The site on this target posed a mixed chemical problem. Much of it was greasy, with leucines, an alanine and two phenylalanines along its helices, and such a surface rewards nonpolar side chains that cover it closely. Scattered among these were a lysine, a glutamate, glutamines and exposed loop backbone, all of which lose water when a binder covers them and need polar partners in return. A binder here had to satisfy both demands at once.

The target was an HNH domain-containing protein from Bacteria, and the sequence shown may be only one domain of it. The binder was an antibody Fv, a heavy-chain and a light-chain variable domain. Every structure and every outcome below was computed by a prediction model, and none was confirmed by experiment.

Target sequence: MPTTAAQHCMLCQRQVELTFHHLIPRKMHRRAFFKKHYDKAQLQAGIMLCRLCHKTIHRFYDEMTLAKEYNSLALLLTSEKVQQHIEWAKKQR
Starting binder: VH: EVQLVESGGGLVQPGGSLRLSCAASGFTSGNYFIHWVRQAPGKGLEWVARIDPLWQITRYADSVKGRFTISADTSKNTAYLQMNSLRAEDTAVYYCARTILTLSASDQYFEYWGQGTLVTVSS VL: DIQMTQSPSSLSASVGDRVTITCRASQDLSVSGFNLLAWYQQKPGKAPKLLIYWGSELQSGVPSRFSGSGSGTDFTLTISSLQPEDFATYYCQQARTLLRTFGQGTKVEIK

This is the structural model for those sequences.
């Protein structure tokens, strides 16, 4: 599954301008626990999201919660808030 | 080759307790979840609990909340299910299960399973 | 809770038959273009084995005679030409929520 080559938002599927979302947010990379328990590839892993979806997941969850509980696409998709957002967002434009 | 081995099953009276273990081997990193799934004799599969061994984040089925506790010891690659206040309806084969790390849905589907351990709750 | 209902509960078939099993979810399992449903095979005394994920994706090592189709709330597992080793019980499982739920199972027996 390509994360940096995607032509559409990995959440809402719209073909709009994309930004890179670190599955473990960059603020967490400097913390000793994350340096100890995750390798460089895991810390750099991410998905391409439109700006709307990217801002929305950070509004829903703080960065520690994203890093602990929603650090994969599969986990994000199980969030009821994210699911509801996706249904709304896919209808925009 | 990932292997999961359950142990600790047996016969117990209602209201009693048991602790199950799930020993894992054959993998190199700790970015996985461990689950317990049970199957009553002649019945279907029922998910019981999940743990993220790194963060100790747990989830439980409503049928076991408050009675069962899942835990994990990453130094031993072992997960545990502490079952208290056991009832007859808890009688089942208990499987531990794990997702494969190479899939984007690694925490959603059970790709590796142990052989199960039988728990019988009977007067 | 998402309820999963399989049909039929059991069926009898001969080697070489085309077999279909259906699974209906109480809620739409489509999220972000993914159908969050899996199929498992279980033989007596054995742990379940994953066959299909995301509704239609074949797990590595699973014979191509197995296929999954459907979307939304209605899904089908098909065995195009039943083999002796395929006599087993089959379960669907939703993965839309963290509280996984399985269908009640479909037993495929030799005729």
């Amino acid at each position: 599954m390509p994360t940096t080559a995607a032509q559409h938002c990995m959440l809402c599927q719209r073909q709009v301008e994309l930004t890179f979302h670190h599955l473990i947010p960059r603020k967490m990379h400097r913390r000793a626990f994350f340096k100890k328990h995750y390798d460089k590839a895991q810390l750099q892993a991410g998905i391409m999201l439109c700006r709307l979806c990217h801002k929305t997941i950070h509004r829903f969850y703080d960065e520690m919660t994203l890093a602990k509980e929603y650090n994969s696409l599969a986990l994000l998709l199980t969030s009821e808030k994210v699911q509801q957002h996706i249904e709304w967002a896919k209808k925009q434009r | 080759e990932v292997q999961l081995v359950e142990s600790g099953g047996g016969l117990v009276q209602p209201g009693g307790s048991l602790r199950l273990s799930c020993a894992a081997s054959g993998f190199t990193s700790g970015n996985y979840f461990i689950h317990w799934v049970r199957q009553a004799p002649g019945k279907g599969l029922e998910w019981v609990a999940r743990i993220d061994p790194l963060w100790q984040i747990t989830r439980y089925a409503d049928s076991v909340k408050g009675r069962f506790t899942i835990s994990a010891d990453t130094s031993k690659n072992t997960a545990y299910l502490q079952m208290n206040s056991l009832r007859a309806e808890d009688t089942a084969v208990y499987y531990c299960a794990r997702t494969i790390l190479t899939l984007s849905a690694s925490d959603q589907y059970f790709e590796y399973w142990g052989q199960g351990t039988l728990v019988t709750v009977s007067s | 809770d998402i309820q999963m209902t399989q049909s039929p509960s059991s069926l009898s078939a001969s080697v070489g038959d085309r077999v279909t099993i259906t699974c209906r979810a109480s809620q739409d399992l489509s999220v972000s273009g993914f159908n969050l449903l899996a199929w498992y095979q279980q033989k007596p005394g054995k742990a379940p084995k994953l066959l299909i994920y995301w509704g239609s994706e074949l797990q590595s090592g699973v014979p191509s005679r197995f296929s999954g189709s459907g979307s939304g709330t209605d899904f089908t597992l098909t065995i195009s030409s039943l083999q002796p080793e395929d006599f087993a019980t089959y379960y669907c499982q939703q993965a839309r929520t963290l509280l996984r739920t399985f269908g009640q199972g479909t037993k495929v027996e030799i005729k």

Residues were numbered sequentially along each chain, not by an antibody scheme. In the starting model, heavy-chain Phe33 (CDR-H1) sat against target Leu75. In CDR-H2, Leu54 and Trp55 covered target Phe33 and its neighbors, while Arg59 formed a salt bridge with target Glu69. On the light chain, Ser32 and Phe34 (CDR-L1) met target Leu11, Leu73 and Leu77, and Arg96 (CDR-L3) held target Gln83.

The first design combined heavy-chain Phe33→Asn with light-chain Ser32→Leu and Ala95→Leu. Annotated against the starting design, it was probably a worse binder. Asn33 lost the contact with target Leu75, and Leu32 lost the hydrogen bonds Ser32 had made to target Met10, Leu11 and Gln13. Leu95 found no lasting partner. The whole pose shifted, and light-chain Phe34 came away from target Leu73 and Leu77. Leucine probably failed at position 32 because it cannot hydrogen bond through its side chain. The start remained the best design so far.

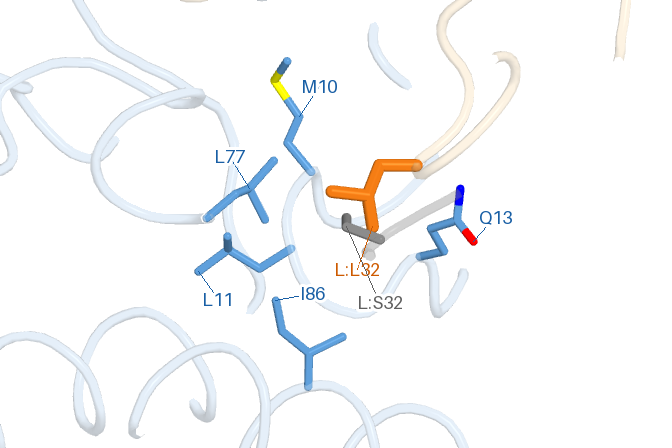
Close-up of light-chain Ser32→Leu, with the old side chain in gray, the new one in orange and target Met10, Leu11, Gln13, Leu77 and Ile86 in blue. In every panel, a dashed line is a polar contact in that particular model; the description keeps to bonds found in a majority of the models.

The next design carried heavy-chain Asp52→Leu (CDR-H2) with light-chain Phe34→Glu and Arg96→Phe. Introducing these mutations was predicted to lower binding to the target by a large margin. The model gave no pose reliable enough to read new contacts from. Before the change, Phe34 lay on target Leu73 and Leu77, Arg96 hydrogen bonded to target Gln83, and Asp52 only grazed target Lys68. A likely contributor was the charge of Glu34, poorly suited to two leucines. The start was kept.

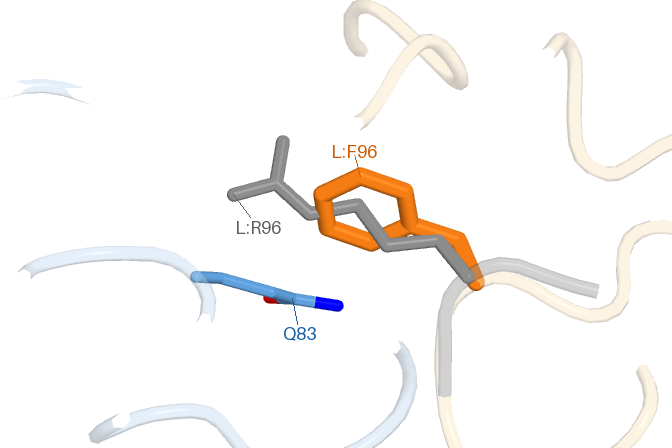
Close-up of light-chain Arg96→Phe beside target Gln83.

Heavy-chain Phe33→Tyr was then combined with Ser106→Tyr and Asp107→Glu, both in CDR-H3. The logged prediction was a binder likely looser than the best design so far. Phe33 and Asp107 had both rested on target Leu75, while Ser106 had touched nothing consistently. The new pose was again too uncertain to show what replaced those contacts, so the result had no clear structural explanation, and the start still stood.

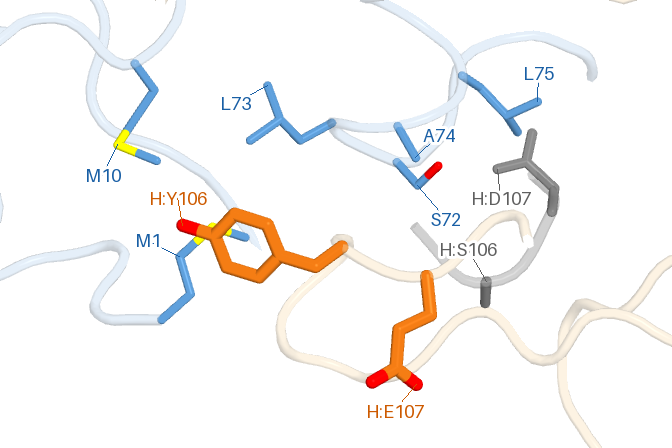
Close-up of heavy-chain Ser106→Tyr and Asp107→Glu, laid onto the earlier design's pose, with target Met1, Met10, Ser72, Leu73, Ala74 and Leu75.

A single mutation followed, light-chain Leu36→Phe in CDR-L1. The annotation read as probably a better binder, and this became the best design so far. Leu36 had made no lasting contact, whereas Phe36 lay against target Ala74 and Leu77. Ser106 also gained a hydrogen bond to target Ser72, though Arg96 kept only part of its hold on target Gln83. The larger aromatic ring probably covered greasy surface that leucine had left open.

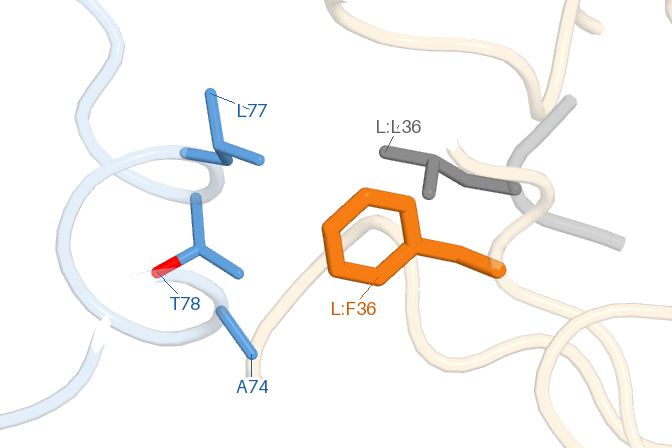
Close-up of light-chain Leu36→Phe, with target Ala74, Leu77 and Thr78.

Heavy-chain Asn31→Thr, in CDR-H1, was tested alone. Introducing it was predicted to leave binding to the target intact. Asn31 had rested against target Tyr38, and Thr31 did the same. Both side chains are small and polar, which probably explains the tie. The mutation was not carried forward.

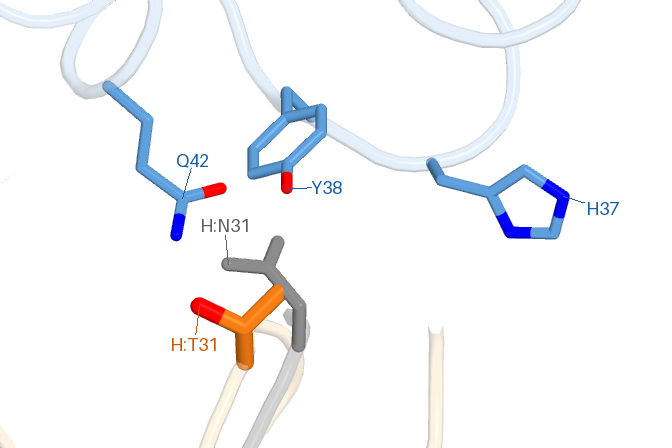
Close-up of heavy-chain Asn31→Thr, with target His37, Tyr38 and Gln42.

The next design joined heavy-chain Phe33→Tyr with Ala105→Met and Asp107→Arg in CDR-H3. It was logged as a binder likely looser than the best design so far. Arg107 did settle on target Leu75, where Asp107 had made only light contact. But Tyr33 lost that same leucine, Met105 lost slight contacts with target Ser72 and Ala74, and a backbone-to-backbone hydrogen bond between Ser104 and target Ala74 disappeared. Tyrosine's added hydroxyl may have suited a leucine poorly. The design with Phe36 stayed in place.

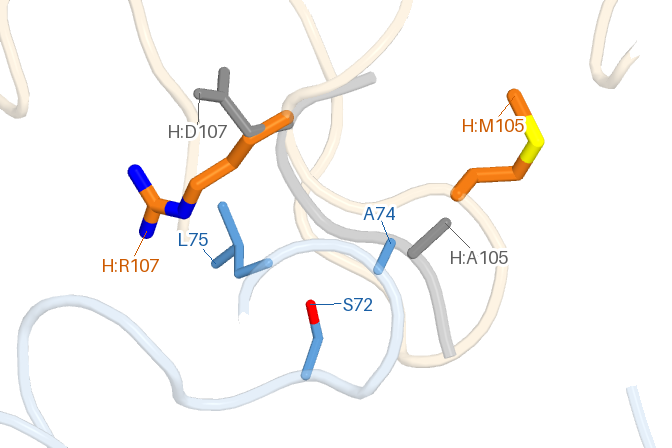
Close-up of heavy-chain Ala105→Met and Asp107→Arg, with target Ser72, Ala74 and Leu75.

Light-chain Ser32→Thr was tried by itself. It was annotated as probably a worse binder. Thr32 still touched target Leu11 and now Gln13, but it lost the side-chain hydrogen bond to the backbone of Leu11, its own backbone's hydrogen bond to Gln13, and contact with Leu77. Heavy-chain Ser104 and Ser106 and light-chain Trp54 lost contacts too. Threonine keeps the hydroxyl, so its extra bulk was the likelier fault. Ser32 was retained.

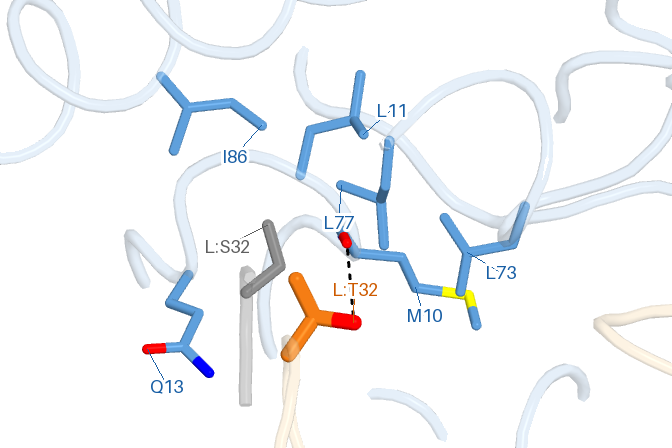
Close-up of light-chain Ser32→Thr, with target Met10, Leu11, Gln13, Leu73, Leu77 and Ile86.

Heavy-chain Phe33→Leu was also tested alone. Introducing it was predicted to lower binding to the target. Leu33 lost target Leu75, and Ser104 and Ser106 lost their hydrogen bonds to target Ala74 and Ser72. New contacts from Leu103 to target Leu23 and from Asp107 to Ser72 evidently did not compensate. Leucine is greasy but smaller than phenylalanine, and probably covered too little. Phe33 was kept.

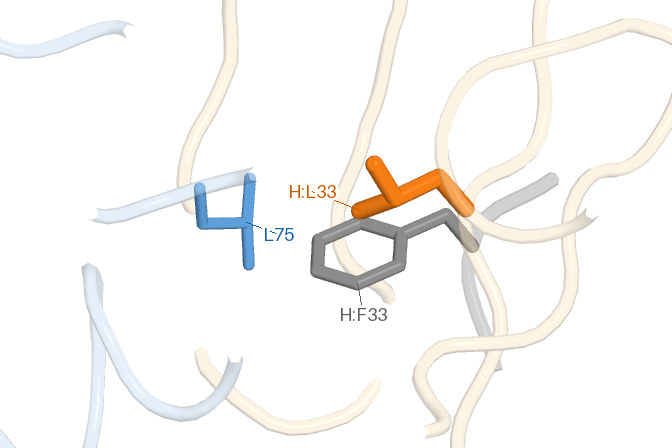
Close-up of heavy-chain Phe33→Leu beside target Leu75.

Three mutations came next: heavy-chain Ser106→Arg, light-chain Phe36→Ile and light-chain Arg96→Gln. The log entry was a binder likely looser than the best design so far. Arg106 lost the hydrogen bond to target Ser72, and Ile36 lost target Ala74 and Leu77. At position 96, a backbone hydrogen bond to Gln83 replaced the side chain's. A regained salt bridge between Arg59 and target Glu69 did not rescue the design. Isoleucine, lacking an aromatic ring, probably reached less of the greasy patch. None of the three was carried forward.

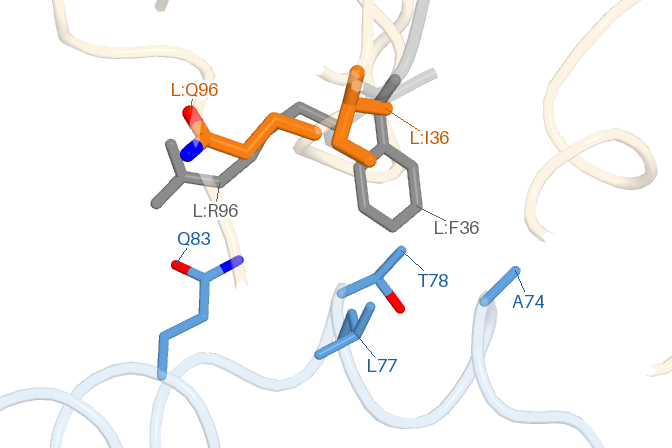
Close-up of light-chain Phe36→Ile and Arg96→Gln, with target Ala74, Leu77, Thr78 and Gln83.

Another trio combined heavy-chain Ile57→Val (CDR-H2) and Ser106→Ile with light-chain Arg96→Ser. It was annotated as probably a worse binder. Val57 still touched target Glu69, as Ile57 had. Ile106 lost the hydrogen bond to target Ser72, probably because its side chain has no polar group to offer. Ser96 held Gln83 only through its backbone. The best design so far did not change.

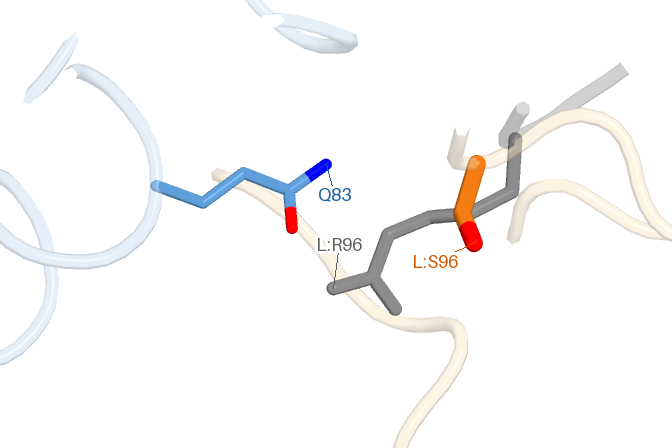
Close-up of light-chain Arg96→Ser beside target Gln83.

Heavy-chain Trp55→Phe was then joined with light-chain Phe34→Tyr and Thr97→Asn (CDR-L3). Introducing them was predicted to raise binding to the target, and all three were carried forward. Phe55 kept its contacts with target Phe33, Phe34 and Lys68 but gave up a hydrogen bond to Tyr38. Tyr34 stayed on target Leu73 and Leu77, and its side chain added hydrogen bonds to Gln13 and the backbone of Met10. Asn97 touched nothing consistently. Tyrosine's mix of ring and hydroxyl probably suited this mixed surface, though no single mutation could be credited.

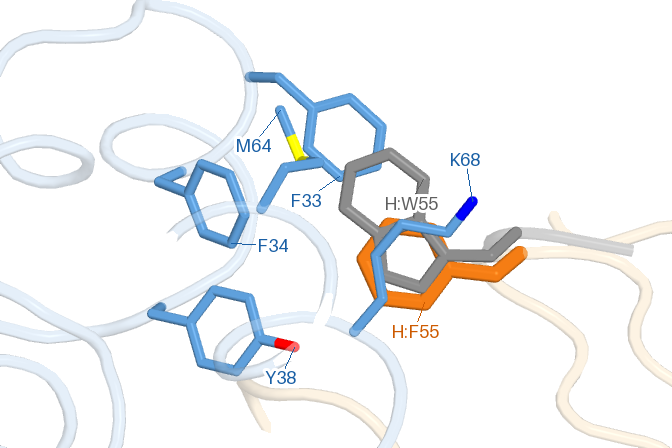
Close-up of heavy-chain Trp55→Phe, with target Phe33, Phe34, Tyr38, Met64 and Lys68.

On that new background came heavy-chain Leu101→Met and Leu103→Val, both in CDR-H3, with light-chain Phe36→Val. The log read as a binder likely looser than the best design so far. Position 101 made no lasting contact before or after. Val103 kept target Leu23 but lost Thr3 and Ala45, and Val36 lost Ala74 and Leu77. Valine is smaller than either residue it replaced, which probably left greasy surface uncovered. The mutations were dropped.

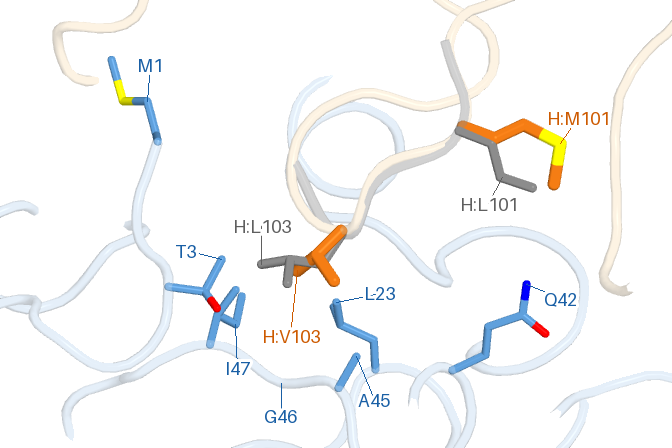
Close-up of heavy-chain Leu101→Met and Leu103→Val, with target Met1, Thr3, Leu23, Gln42, Ala45, Gly46 and Ile47.

The next design held heavy-chain Thr102→Glu and Ser104→Ile (CDR-H3) and light-chain Arg96→Lys. It was annotated as probably a better binder, and all three mutations joined the best design so far. Glu102 hydrogen bonded to the backbone of target Met1. Ile104 gave up a backbone hydrogen bond to Ala74 but reached Leu23, Ile24, Gln42 and Asn71. Lys96 lay along Gln83 and bonded to it through its backbone. The Arg59 salt bridge returned, while Ser29 and Gly30 lost hydrogen bonds. Nonpolar Ile104 probably matched its greasy neighbors, but the gain belonged to the set.

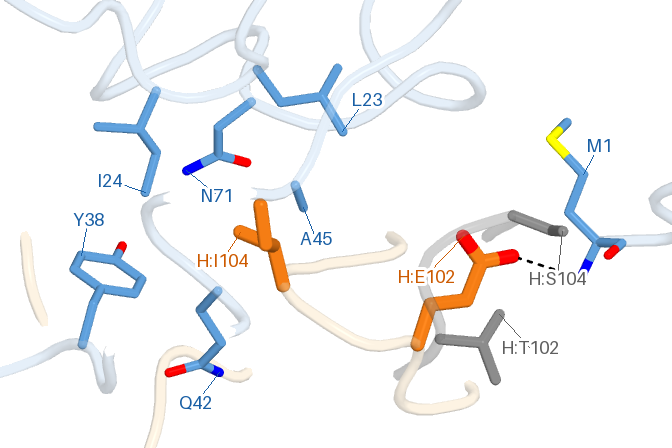
Close-up of heavy-chain Thr102→Glu and Ser104→Ile, the old binder laid onto the new pose, with target Met1, Leu23, Ile24, Tyr38, Gln42, Ala45 and Asn71.

Heavy-chain Phe33→Leu returned, now with Leu101→Val and light-chain Glu57→Ser (CDR-L2). Introducing this set was predicted to lower binding to the target sharply. Leu33 again lost target Leu75, and Ser57 lost Pro2, probably being too short to reach it. Val101 was as idle as Leu101. Ile104 also came away from Leu23 and Ile24. The previous best was retained.

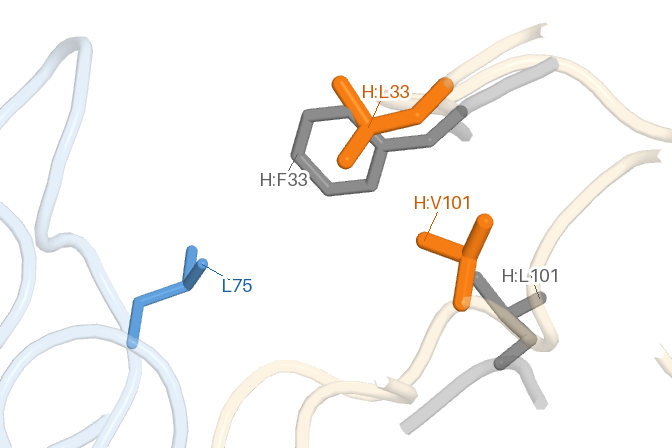
Close-up of heavy-chain Phe33→Leu and Leu101→Val beside target Leu75.

The following design carried heavy-chain Arg59→Lys and Gln108→Phe with light-chain Trp54→Leu (CDR-L2). It was logged as a binder likely looser than the best design so far. Lys59 lost the salt bridge to target Glu69 despite keeping the positive charge. Phe108 gained Thr78 but lost a hydrogen bond to the backbone of Ala74. Leu54 lost Met1, Pro2 and Ala74, probably because it is much smaller than tryptophan. The pose shifted as well, and nothing was kept.

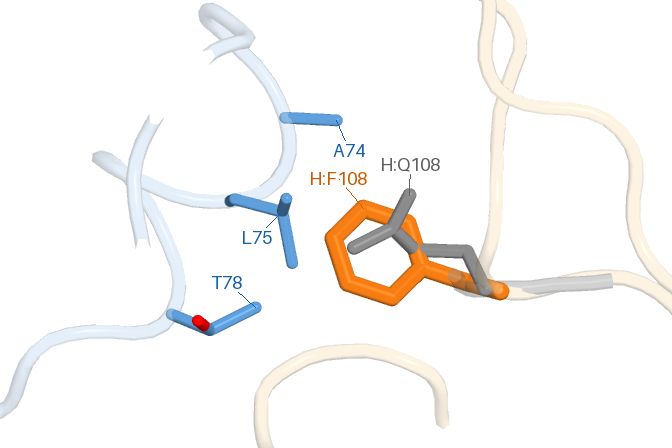
Close-up of heavy-chain Gln108→Phe, with target Ala74, Leu75 and Thr78.

Heavy-chain Ala105→Leu was examined alone. It was annotated as probably a worse binder. Ala105 had hydrogen bonded to target Ser72 through its backbone; Leu105 lost that and only brushed Ala74. Leu103 lost its backbone hydrogen bond to Gln42, and Ile104 left Leu23 and Ile24. The bulkier side chain probably disturbed the loop. Ala105 stayed.

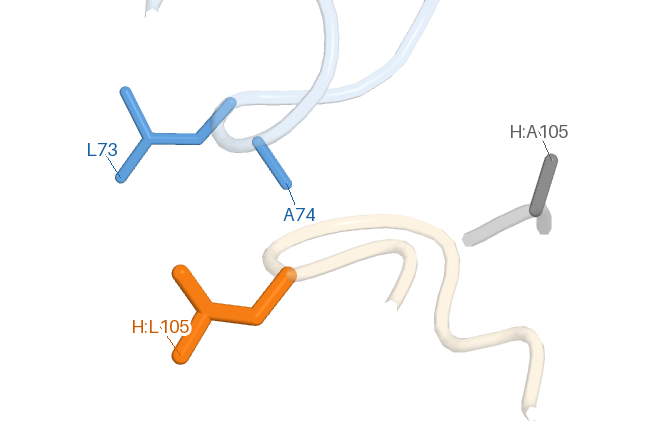
Close-up of heavy-chain Ala105→Leu, the old binder laid onto the new pose, with target Leu73 and Ala74.

The same Ala105→Leu then appeared beside heavy-chain Leu103→Gly and Tyr109→Phe. Introducing the three together was predicted to leave binding to the target intact. Gly103 lost target Gln42, but Leu105 now lay on Leu73 and Ala74. Ile104 exchanged Ile24, Gln42 and Asn71 for Ile47 and a backbone hydrogen bond to Leu73. Position 109 was idle throughout. Glycine's lack of a side chain may have made room for Leu105. With no gain, the mutations were not adopted.

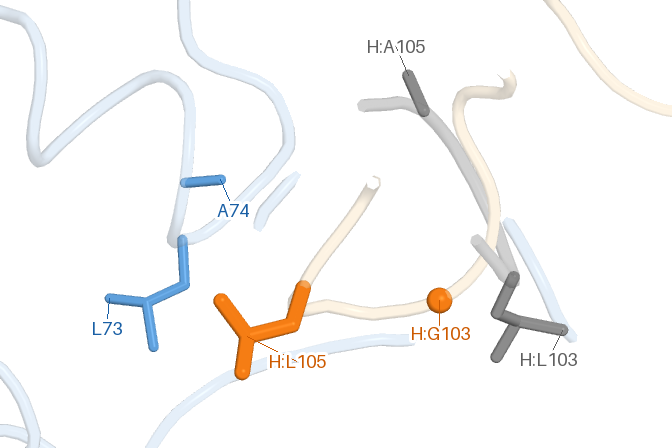
Close-up of heavy-chain Leu103→Gly and Ala105→Leu, the old binder laid onto the new pose, with target Leu73 and Ala74.

Three light-chain mutations were then made together: Tyr34→Trp, Trp54→Leu and Glu57→Met. The log entry was a binder likely far looser than the best design so far. Trp34 kept target Leu73 and Leu77 but lost Met1, Pro2 and a hydrogen bond to the backbone of Pro2. Leu54 and Met57 made no lasting contact, so the cover over Met1 and Pro2 was gone. Leucine's smaller size probably contributed, as tryptophan had spanned both residues. The mutations were rejected.

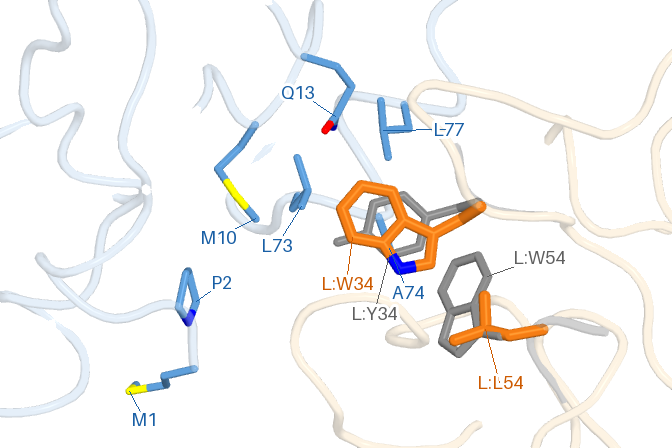
Close-up of light-chain Tyr34→Trp and Trp54→Leu, with target Met1, Pro2, Met10, Gln13, Leu73, Ala74 and Leu77.

The overall best was therefore the design that introduced Glu102, Ile104 and Lys96 on top of Phe36, Phe55, Tyr34 and Asn97. It was predicted to bind far better than the start, with a confidently modelled interface.

Final binder: VH: EVQLVESGGGLVQPGGSLRLSCAASGFTSGNYFIHWVRQAPGKGLEWVARIDPLFQITRYADSVKGRFTISADTSKNTAYLQMNSLRAEDTAVYYCARTILELIASDQYFEYWGQGTLVTVSS VL: DIQMTQSPSSLSASVGDRVTITCRASQDLSVSGYNFLAWYQQKPGKAPKLLIYWGSELQSGVPSRFSGSGSGTDFTLTISSLQPEDFATYYCQQAKNLLRTFGQGTKVEIK

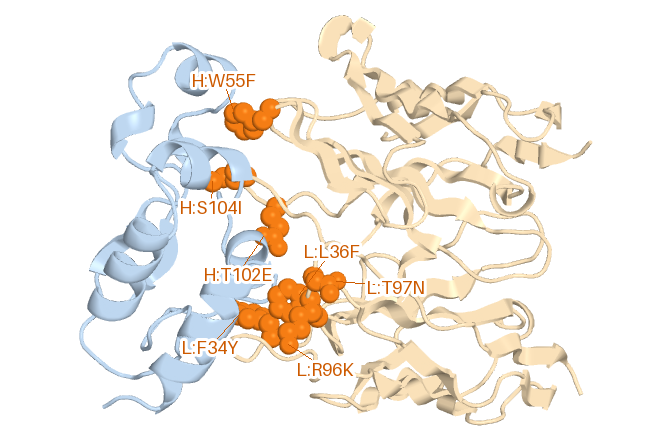
The whole final complex, with the target in pale blue, the binder in pale orange and the side chains that differ from the start as orange spheres.

Taken together, the predictions favored a binder that laid aromatic rings on the target's greasy helices and placed polar groups at their edges. On the heavy chain, position 33 favored phenylalanine against target Leu75: leucine alone was worse, and asparagine and tyrosine appeared only in losing sets. Position 55 favored an aromatic ring over target Phe33 and Phe34, and position 59 favored arginine facing Glu69. In CDR-H3, the best set paired Glu102 near Met1 with a nonpolar Ile104 near Leu23 and Ile24. Position 105 favored a small residue, though a neighboring glycine may have offset the cost of leucine.

On the light chain, position 32 favored serine, since threonine alone was worse. Position 34 favored tyrosine, and position 36 favored phenylalanine, the one gain pinned to a single mutation. Trp54 and Glu57 covered Met1 and Pro2, and every set that replaced them lost. Position 96 favored a long, positively charged side chain beside Gln83.

The predictions advised against a charge at light-chain position 34, smaller nonpolar residues at light-chain position 36, added bulk at light-chain position 32, and loss of the hydroxyl at heavy-chain position 106. The first and last of these rested only on combined mutations, as did the preferences at heavy-chain positions 55, 59, 102 and 104 and light-chain positions 34, 54, 57 and 96, so they remained tentative.